Designing a minibinder against a Haladaptatus winged helix-turn-helix regulator

The target is a winged helix-turn-helix transcriptional regulator from an unclassified Haladaptatus, and the sequence used may be just one domain of it. The site is mostly helical, spanning the N-terminal region and a helix near the C-terminus, and it mixes hydrophobic and charged side chains.

Target sequence: MSDDDFPDPEAVLERGRRYRAKLDEYGEAAEKETITELFTLLGRAYALPVLHTFSWSDEPLRFSDLEDRLDVSPTTLSKRLSELTEAGLLTRRSYDEIPPRVEYEPTGAADDLAPVFIHLYEWASVHDLDGEE

The binder has 73 residues in two helices and starts as: SLEEELRIRAMTSASLQDAIEDAEDRIEAAKEEGDEDEESVNRGIAVLLILLLIQHDKSLDEFLRAYREVQAQ

The two are predicted to dock like this:
Amino acid sequence: MSDDDFPDPEAVLERGRRYRAKLDEYGEAAEKETITELFTLLGRAYALPVLHTFSWSDEPLRFSDLEDRLDVSPTTLSKRLSELTEAGLLTRRSYDEIPPRVEYEPTGAADDLAPVFIHLYEWASVHDLDGEE
Amino acid sequence: SLEEELRIRAMTSASLQDAIEDAEDRIEAAKEEGDEDEESVNRGIAVLLILLLIQHDKSLDEFLRAYREVQAQ
């Protein structure tokens, strides 16, 4: 691979200016409520583990599938699934079967959070939150 | 190697740009539907991804400059 495969430094600089302008626009609205609300939701018990469970599955999951994998009370799991669904991170589908079947699957919004989670895992690994820096 | 570091960082930046565009599309769709909760969540996602992109691009720029110094011998 030669210099032709690397990004143009001027394009990287211009991209940085564009995204900083977007950050200013969104950041004022986000300071109002958006980032705080997102982290409040994701910081609740089992919210991140529920989303992470879908990263291991190419298929919709039932309540019982999640319950078995997460060792979480049904009450807590039900609340998290409802909250994640209302926030647009999961889709809930109910099928008229005997017994009734309810399934969840992640939305594009939840899938787009993957780079954020990967970066947080890498940051935690480097900074060794269990011990010294 | 320096070339491998550049390649990895360029790919990461491209992937983040794609995710930001997807979040922005969902913001616009939520606005059209009048869904304030989905709009707020996707705006938060976009902000987080933009912060990551800006951070990764700083690293990319540092590696690009190092690469150019080697090539300008």
């Amino acid at each position: 691979m030669s210099d032709d495969d690397f990004p143009d430094p001027e394009a990287v600089l211009e991209r940085g200016r564009r995204y900083r302008a977007k950050l200013d626009e969104y950041g004022e609205a986000a300071e109002k409520e958006t980032i705080t609300e997102l982290f409040t939701l994701l910081g609740r018990a089992y919210a991140l583990p529920v989303l992470h469970t879908f990263s291991w599955s190419d298929e919709p999951l039932r309540f019982s599938d999640l319950e078995d994998r997460l060792d979480v009370s049904p009450t807590t799991l039900s609340k998290r699934l409802s909250e994640l669904t209302e926030a647009g991170l999961l889709t809930r589908r109910s099928y008229d079967e005997i017994p009734p079947r309810v399934e969840y699957e992640p939305t594009g919004a939840a899938d787009d959070l993957a780079p954020v989670f990967i970066h947080l895992y890498e940051w935690a690994s480097v900074h060794d939150l269990d011990g010294e820096e | 190697s320096l070339e491998e570091e550049l390649r990895i960082r360029a790919m990461t930046s491209a992937s983040l740009q794609d995710a930001i565009e997807d979040a922005e599309d969902r913001i616009e769709a939520a606005k059209e539907e009048g869904d304030e909760d989905e709009e707020s969540v996707n705006r938060g996602i976009a902000v987080l991804l933009i912060l990551l992109l800006i951070q990764h691009d700083k690293s990319l720029d540092e590696f690009l400059r190092a690469y150019r110094e080697v090539q300008a011998q």

All structures here are computed, and calculation rather than measurement also decides whether a change helps binding, hurts it or leaves it alone. Each round is built on and compared with the reference, the best design so far, which at first is the starting design. Residues belong to the binder unless identified as the target's.

1. What does L48R + I54Q do in the second helix? The pair is predicted to weaken binding. In the reference, L48 sits against a hydrophobic patch of target I35, F39 and V116, while I54 lies along target R20. The variant has no reliable docked structure. Burying a charge in that patch is probably costly, though the glutamine may also contribute.

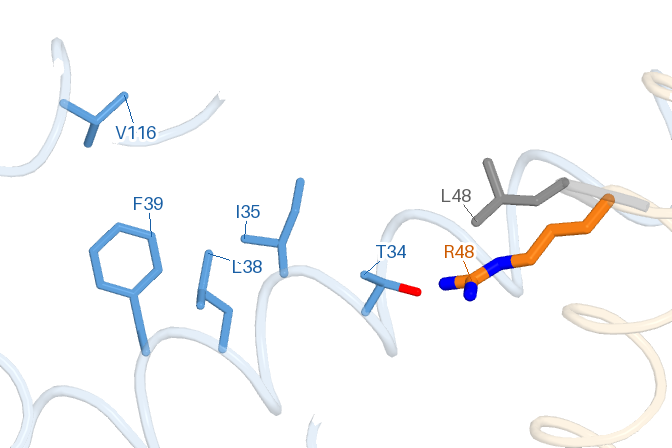
L48R is shown with target T34, I35, L38, F39 and V116, with the old side chain in gray, the new one in orange and target residues in blue, as in all close-ups. Each close-up shows one of several predicted models, with close polar atoms joined by dashes; only those that persist from model to model count as bonds in the text.

2. How does L48A + Y67T compare? It is disfavored by the calculation, and its position on the target is uncertain. Alanine would reach less far into the hydrophobic patch. Threonine would struggle to replace Y67, which hydrogen-bonds to target D3 and rests against target D3 and F6. Either loss could account for the result.

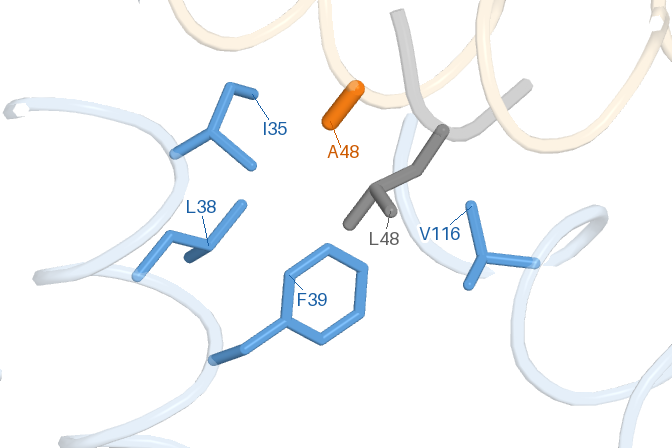
L48A is shown beside target I35, L38, F39 and V116.

3. What follows from I50D + D57K? This variant is predicted to bind much more weakly. I50 normally nestles among target Y19, L23 and Y26, and D57 touches target V12 and forms a salt bridge with target R15. No trustworthy complex emerges, but both replacements look unsuitable: one puts a short acid against nonpolar surfaces, and the other brings a positive charge toward an arginine.

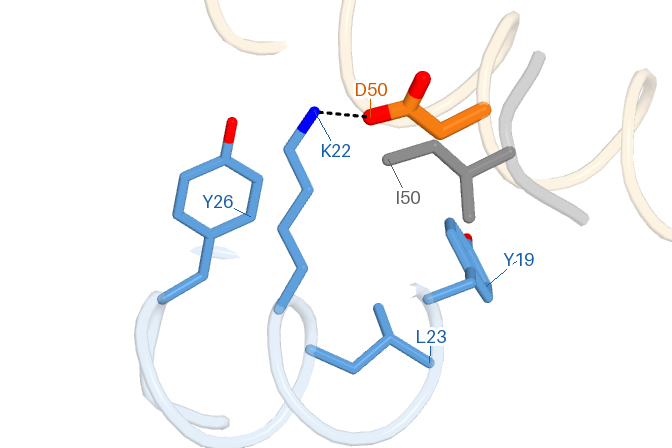
I50D appears with target Y19, K22, L23 and Y26.

4. How does the binder respond to E24R + L49I? The combination is predicted to be very damaging, leaving the binding mode unresolved. E24 has a salt bridge to target K22 and a hydrogen bond to target Y26, and arginine could turn that attraction into repulsion. L49 contacts target P115 and V116, where isoleucine, which branches nearer the backbone, may fit differently.

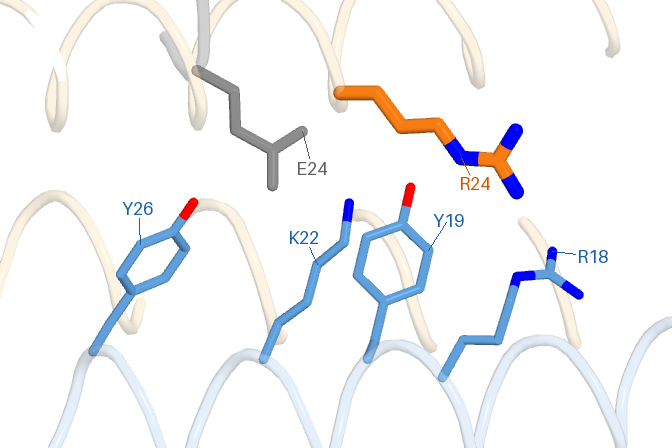
E24R is drawn near target R18, Y19, K22 and Y26, with the variant laid onto the earlier design's pose.

5. What is the effect of R43Q + L60G? The calculation strongly disfavors it and cannot place the binder with confidence. R43 lies against target Y26 and T34, which the shorter glutamine may cover less well. L60 only grazes target P7, V12 and R15, so any harm from glycine may come from destabilizing the helix.

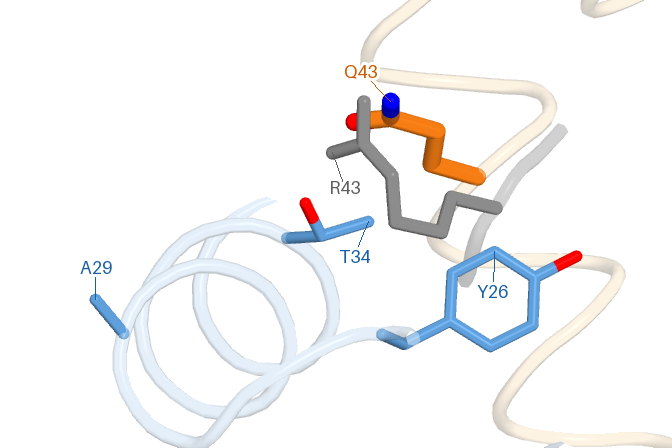
R43Q is shown with target Y26, A29 and T34.

6. What about the neighboring replacements Q55L + H56F? They are predicted to be tolerated, with no clear gain, so the reference stays. Q55 just brushes target H119, and H56 has no consistent partner. Neither new side chain engages the target steadily, which suggests that the added hydrophobic surface goes unused. Elsewhere, the first helix gains contacts with target P7 and P9, while E3 leaves target F6 and D57 leaves target V12 and R15.

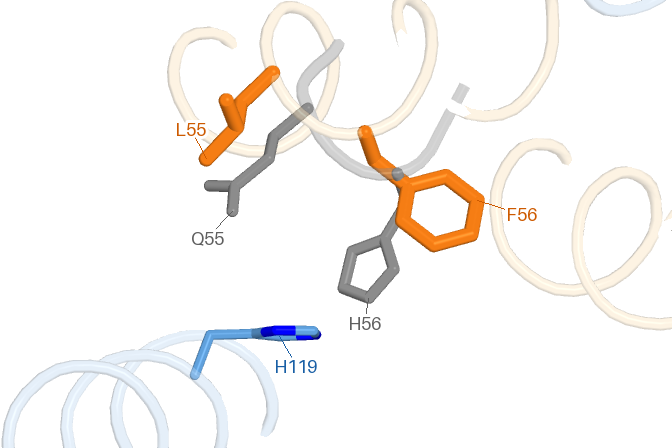
Q55L + H56F is shown alongside target H119.

7. How does L48F + L60E fare? Binding is predicted to weaken sharply, and no dependable model of the complex results. Phenylalanine remains hydrophobic but may be too bulky for leucine's place among target I35, F39 and V116. Glutamate also puts a charge near target P7 and V12. Every variant at position 48 has now fared worse, although each carries a second replacement.

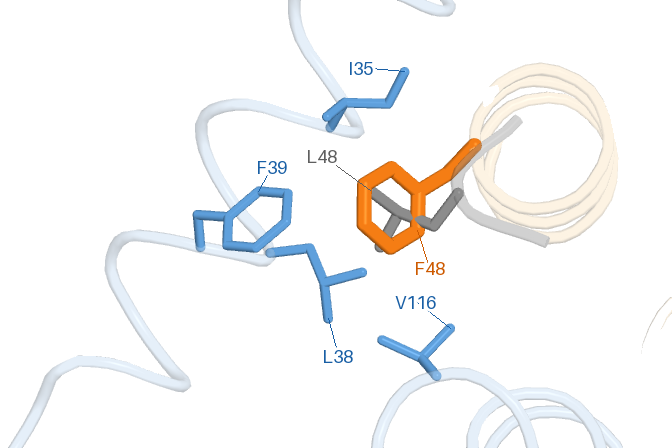
L48F sits beside target I35, L38, F39 and V116.

8. What happens in the first helix with L6K + R26Y? The variant is predicted to bind far more weakly, with no clear docking arrangement. L6 rests on target F6, a less natural partner for charged lysine. R26 touches target A109 and forms a salt bridge with target D112, which tyrosine cannot reproduce. The two effects cannot be separated.

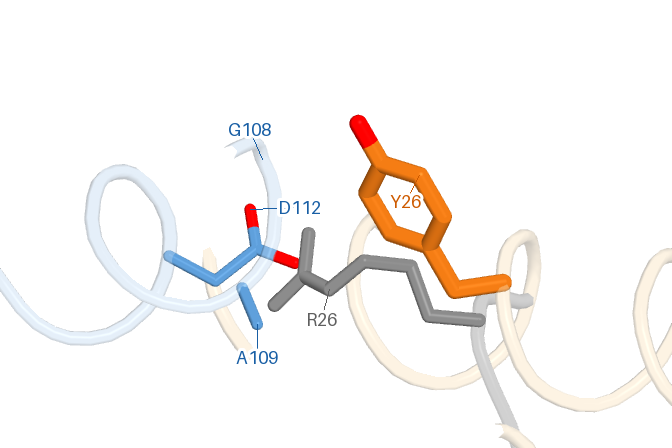
R26Y is drawn with target G108, A109 and D112.

9. Where does L6Q + L52F leave the design? It is heavily disfavored by the calculation, and the binder's placement is again doubtful. Glutamine offers target F6 a more polar partner than leucine does. L52 fits against target V116 and H119, where a rigid aromatic ring might crowd its neighbors.

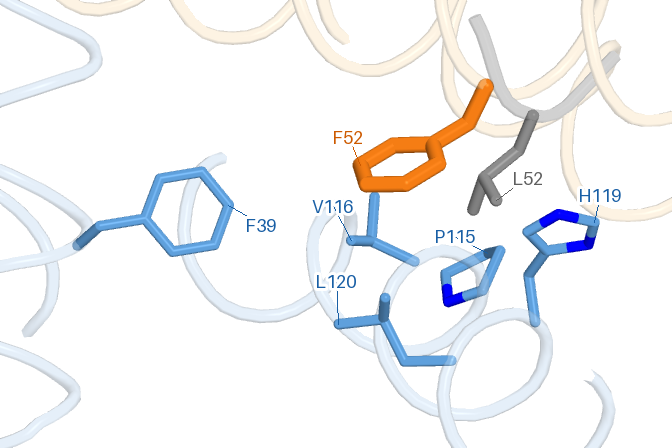
L52F appears among target F39, P115, V116, H119 and L120.

10. What does L53V do on its own? It is predicted to be tolerated, leaving binding about the same, and is not adopted. Valine keeps leucine's contact with target Y19, so a smaller hydrophobic side chain seems sufficient here. S13 gains a hydrogen bond to target R15, while I50 loses target Y26 and L51 loses target L23.

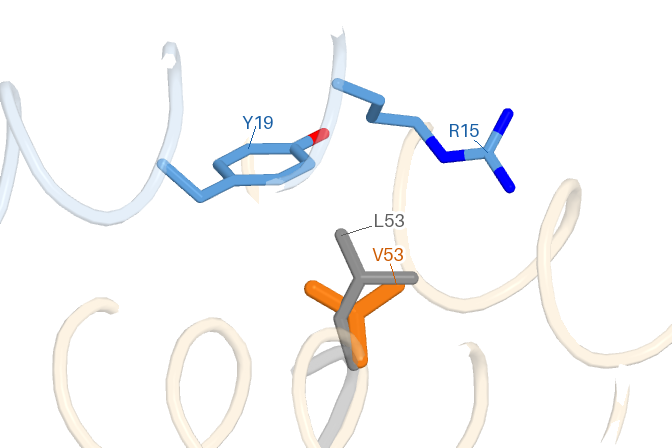
L53V is shown with target R15 and Y19.

11. What comes of A10L + I50R? The pair is predicted to be advantageous and becomes the reference. A10 contacts target P7, whereas L10 also reaches target F6, P9 and V12. R50 keeps target L23 but gives up isoleucine's contacts with target Y19 and Y26. Unlike aspartate, arginine has a long stem that may cover nonpolar surface while keeping its charge exposed. Elsewhere, D18 gains a salt bridge with target R15, and Q17 gains contact with target G16 and a hydrogen bond to the backbone of target V12. E24 and I27 lose their contacts with target Y26. Neither replacement can be credited alone.

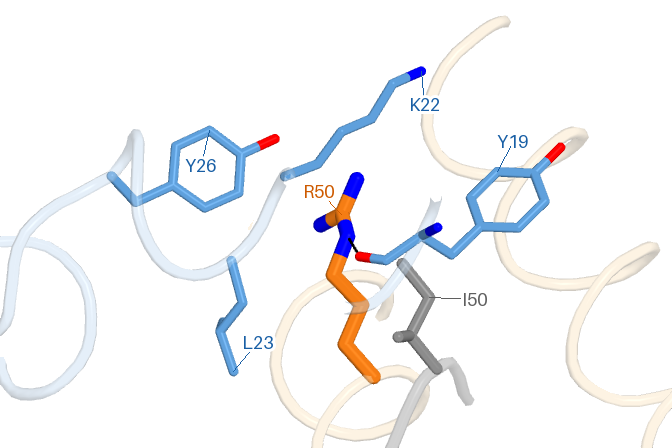
I50R is drawn beside target Y19, K22, L23 and Y26.

12. What is the result of Q17I? It is predicted to strengthen binding greatly and is carried forward. Isoleucine gives up the hydrogen bond to the backbone of target V12 but still lies against target R15, G16 and Y19. A glycine leaves a shallow hollow on a helix, here bordered by an arginine stem and an aromatic ring, so a nonpolar side chain plausibly fits better than an amide. L53 and D57 also gain contact with target R20, while V47 loses target Y26 and L49 loses target P115.

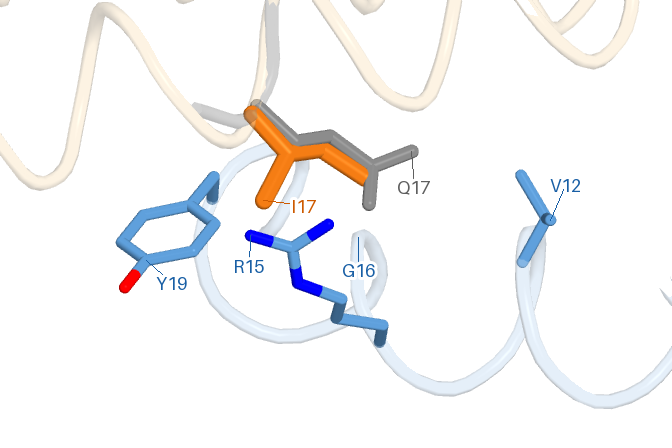
Q17I is shown with target V12, R15, G16 and Y19.

13. How does G44L + L53E perform? It is predicted to be highly damaging, and the calculation finds no convincing bound arrangement. G44 only skims target T34 and L38, but there may be too little room between the helices for leucine. L53 now rests along target R20. Glutamate could in principle pair with that arginine, but it sacrifices the hydrophobic character that valine preserved.

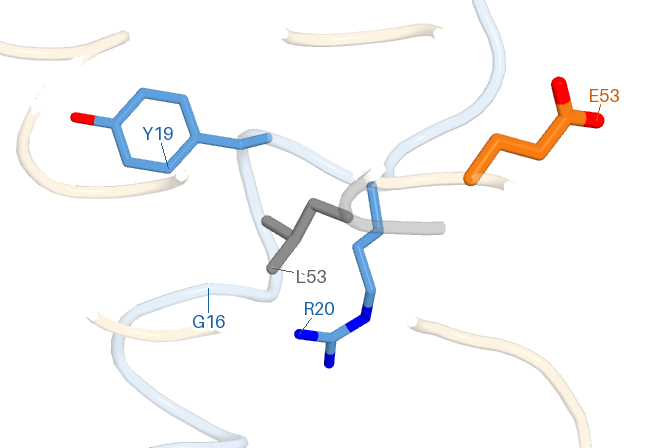
L53E is drawn near target G16, Y19 and R20, with the variant laid onto the earlier design's pose.

14. What does L10A + D61E bring? This variant is predicted to bind more tightly and becomes the reference. The restored alanine keeps target P7 and P9 but no longer reaches target F6 or V12. D61 hardly meets target L13, whereas the longer E61 settles against it, and R68 gains contact with target E10. Glutamate's reach and greater helix propensity may help, though its share is not isolated. Leucine at position 10 appears dispensable in this design.

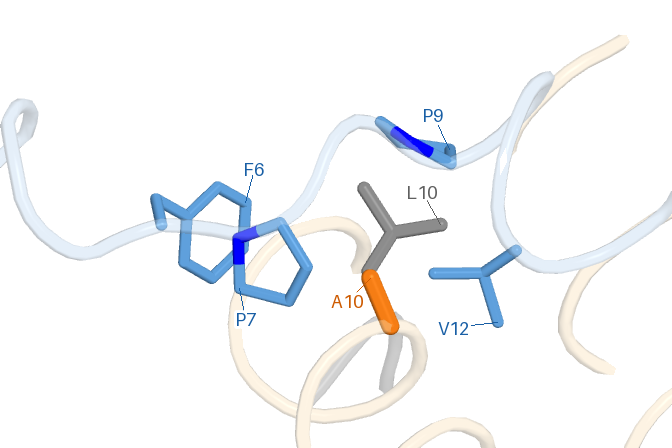
L10A appears with target F6, P7, P9 and V12.

15. What is the outcome of E21Q + G44A? The calculation disfavors it. Q21 keeps the hydrogen bond to target Y19 but loses glutamate's packing against that ring and its salt bridge with target R15. A44 makes fuller contact than glycine, meeting target T34, I35 and L38, while L16 loses target P115. The missing charge may be responsible, or even a methyl group at position 44 may push the helices apart.

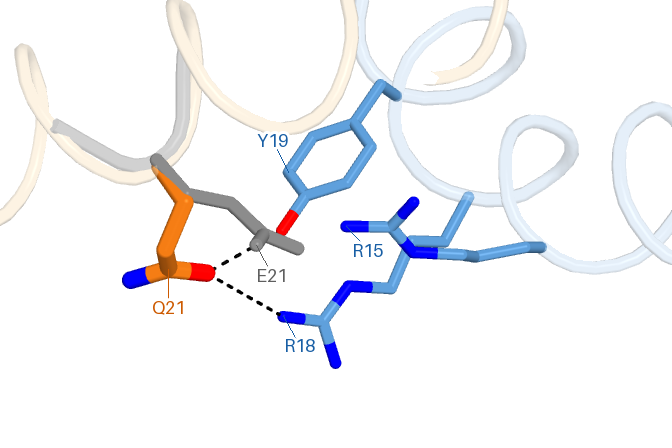
E21Q is shown beside target R15, R18 and Y19.

16. How does D57I affect the design? It is predicted to weaken binding substantially. D57 now lies against target L13 and R20 and forms a salt bridge with the latter. Isoleucine touches target L13 and G16 but abandons the arginine. L53 also loses target R20, A10 loses target P7 and V41 loses target L38, although L60 gains target V12. The new hydrophobic contacts apparently cannot make up for the lost charge pair and these shifts.

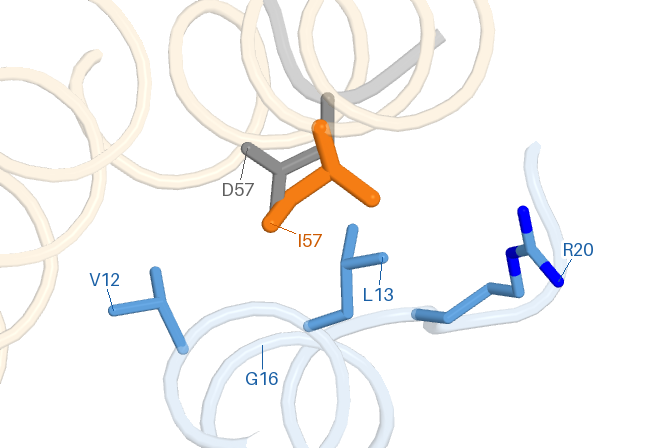
D57I is drawn with target V12, L13, G16 and R20.

17. What does L49A do? The replacement is predicted to be damaging and is not kept. L49 has only marginal contact with target D112 and V116, alanine has no persistent contact, and V47 gains target T34. These small changes do not explain the result. Leucine may instead support the binder's own fold.

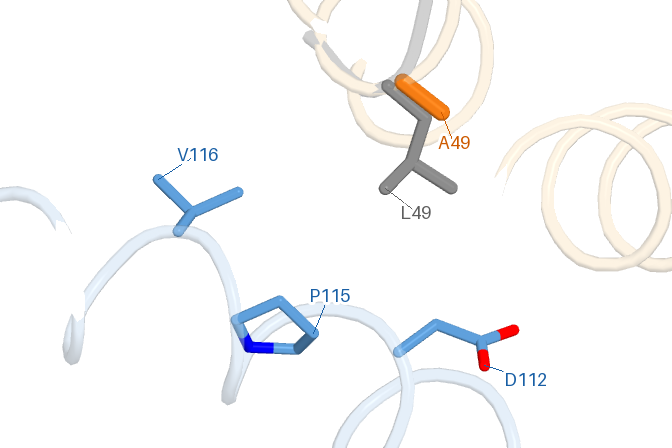
L49A is shown with target D112, P115 and V116.

The best design overall is the reference from round 14, carrying Q17I + I50R + D61E. It is predicted to bind much more tightly than the starting design, and its interface is modelled with confidence.

Final sequence: SLEEELRIRAMTSASLIDAIEDAEDRIEAAKEEGDEDEESVNRGIAVLLRLLLIQHDKSLEEFLRAYREVQAQ

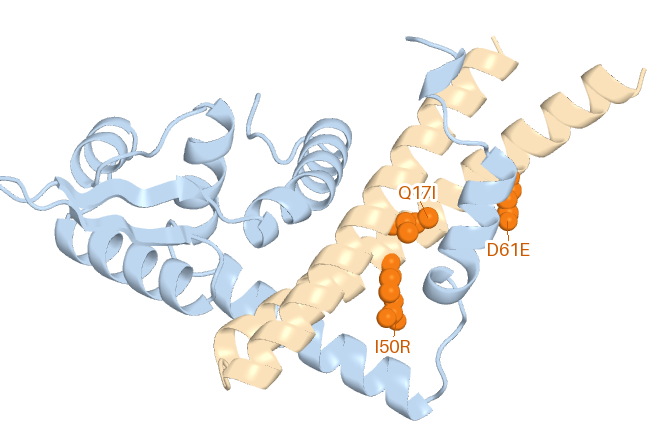
The whole final complex shows the target in pale blue and the binder in pale orange, with side chains that differ from the start as orange spheres.

The predictions favor a hydrophobic interface with well-placed charges around it. The clearest evidence comes from single replacements: nonpolar isoleucine at position 17 against target R15, G16 and Y19, an acid at position 57 facing target R20, and leucine rather than alanine at position 49. Position 53 accepts leucine or, in the starting design, valine.

With less certainty, because the replacements came in pairs, the predictions favor leucine at positions 48 and 52 on the patch around target V116, leucine at position 6 near target P9, and glycine at position 44. They also favor E21 opposite target R15, R26 opposite target D112, E61 against target L13, and R50, which in the final model touches target Y19 and forms a salt bridge with target E31.

The changes to avoid, by these predictions, are those that break charge pairs, put charges in the hydrophobic patch, add bulk where helices meet closely, or place glycine at position 60. Extra hydrophobic surface brings no predicted gain where it fails to reach the target, as at positions 55 and 56.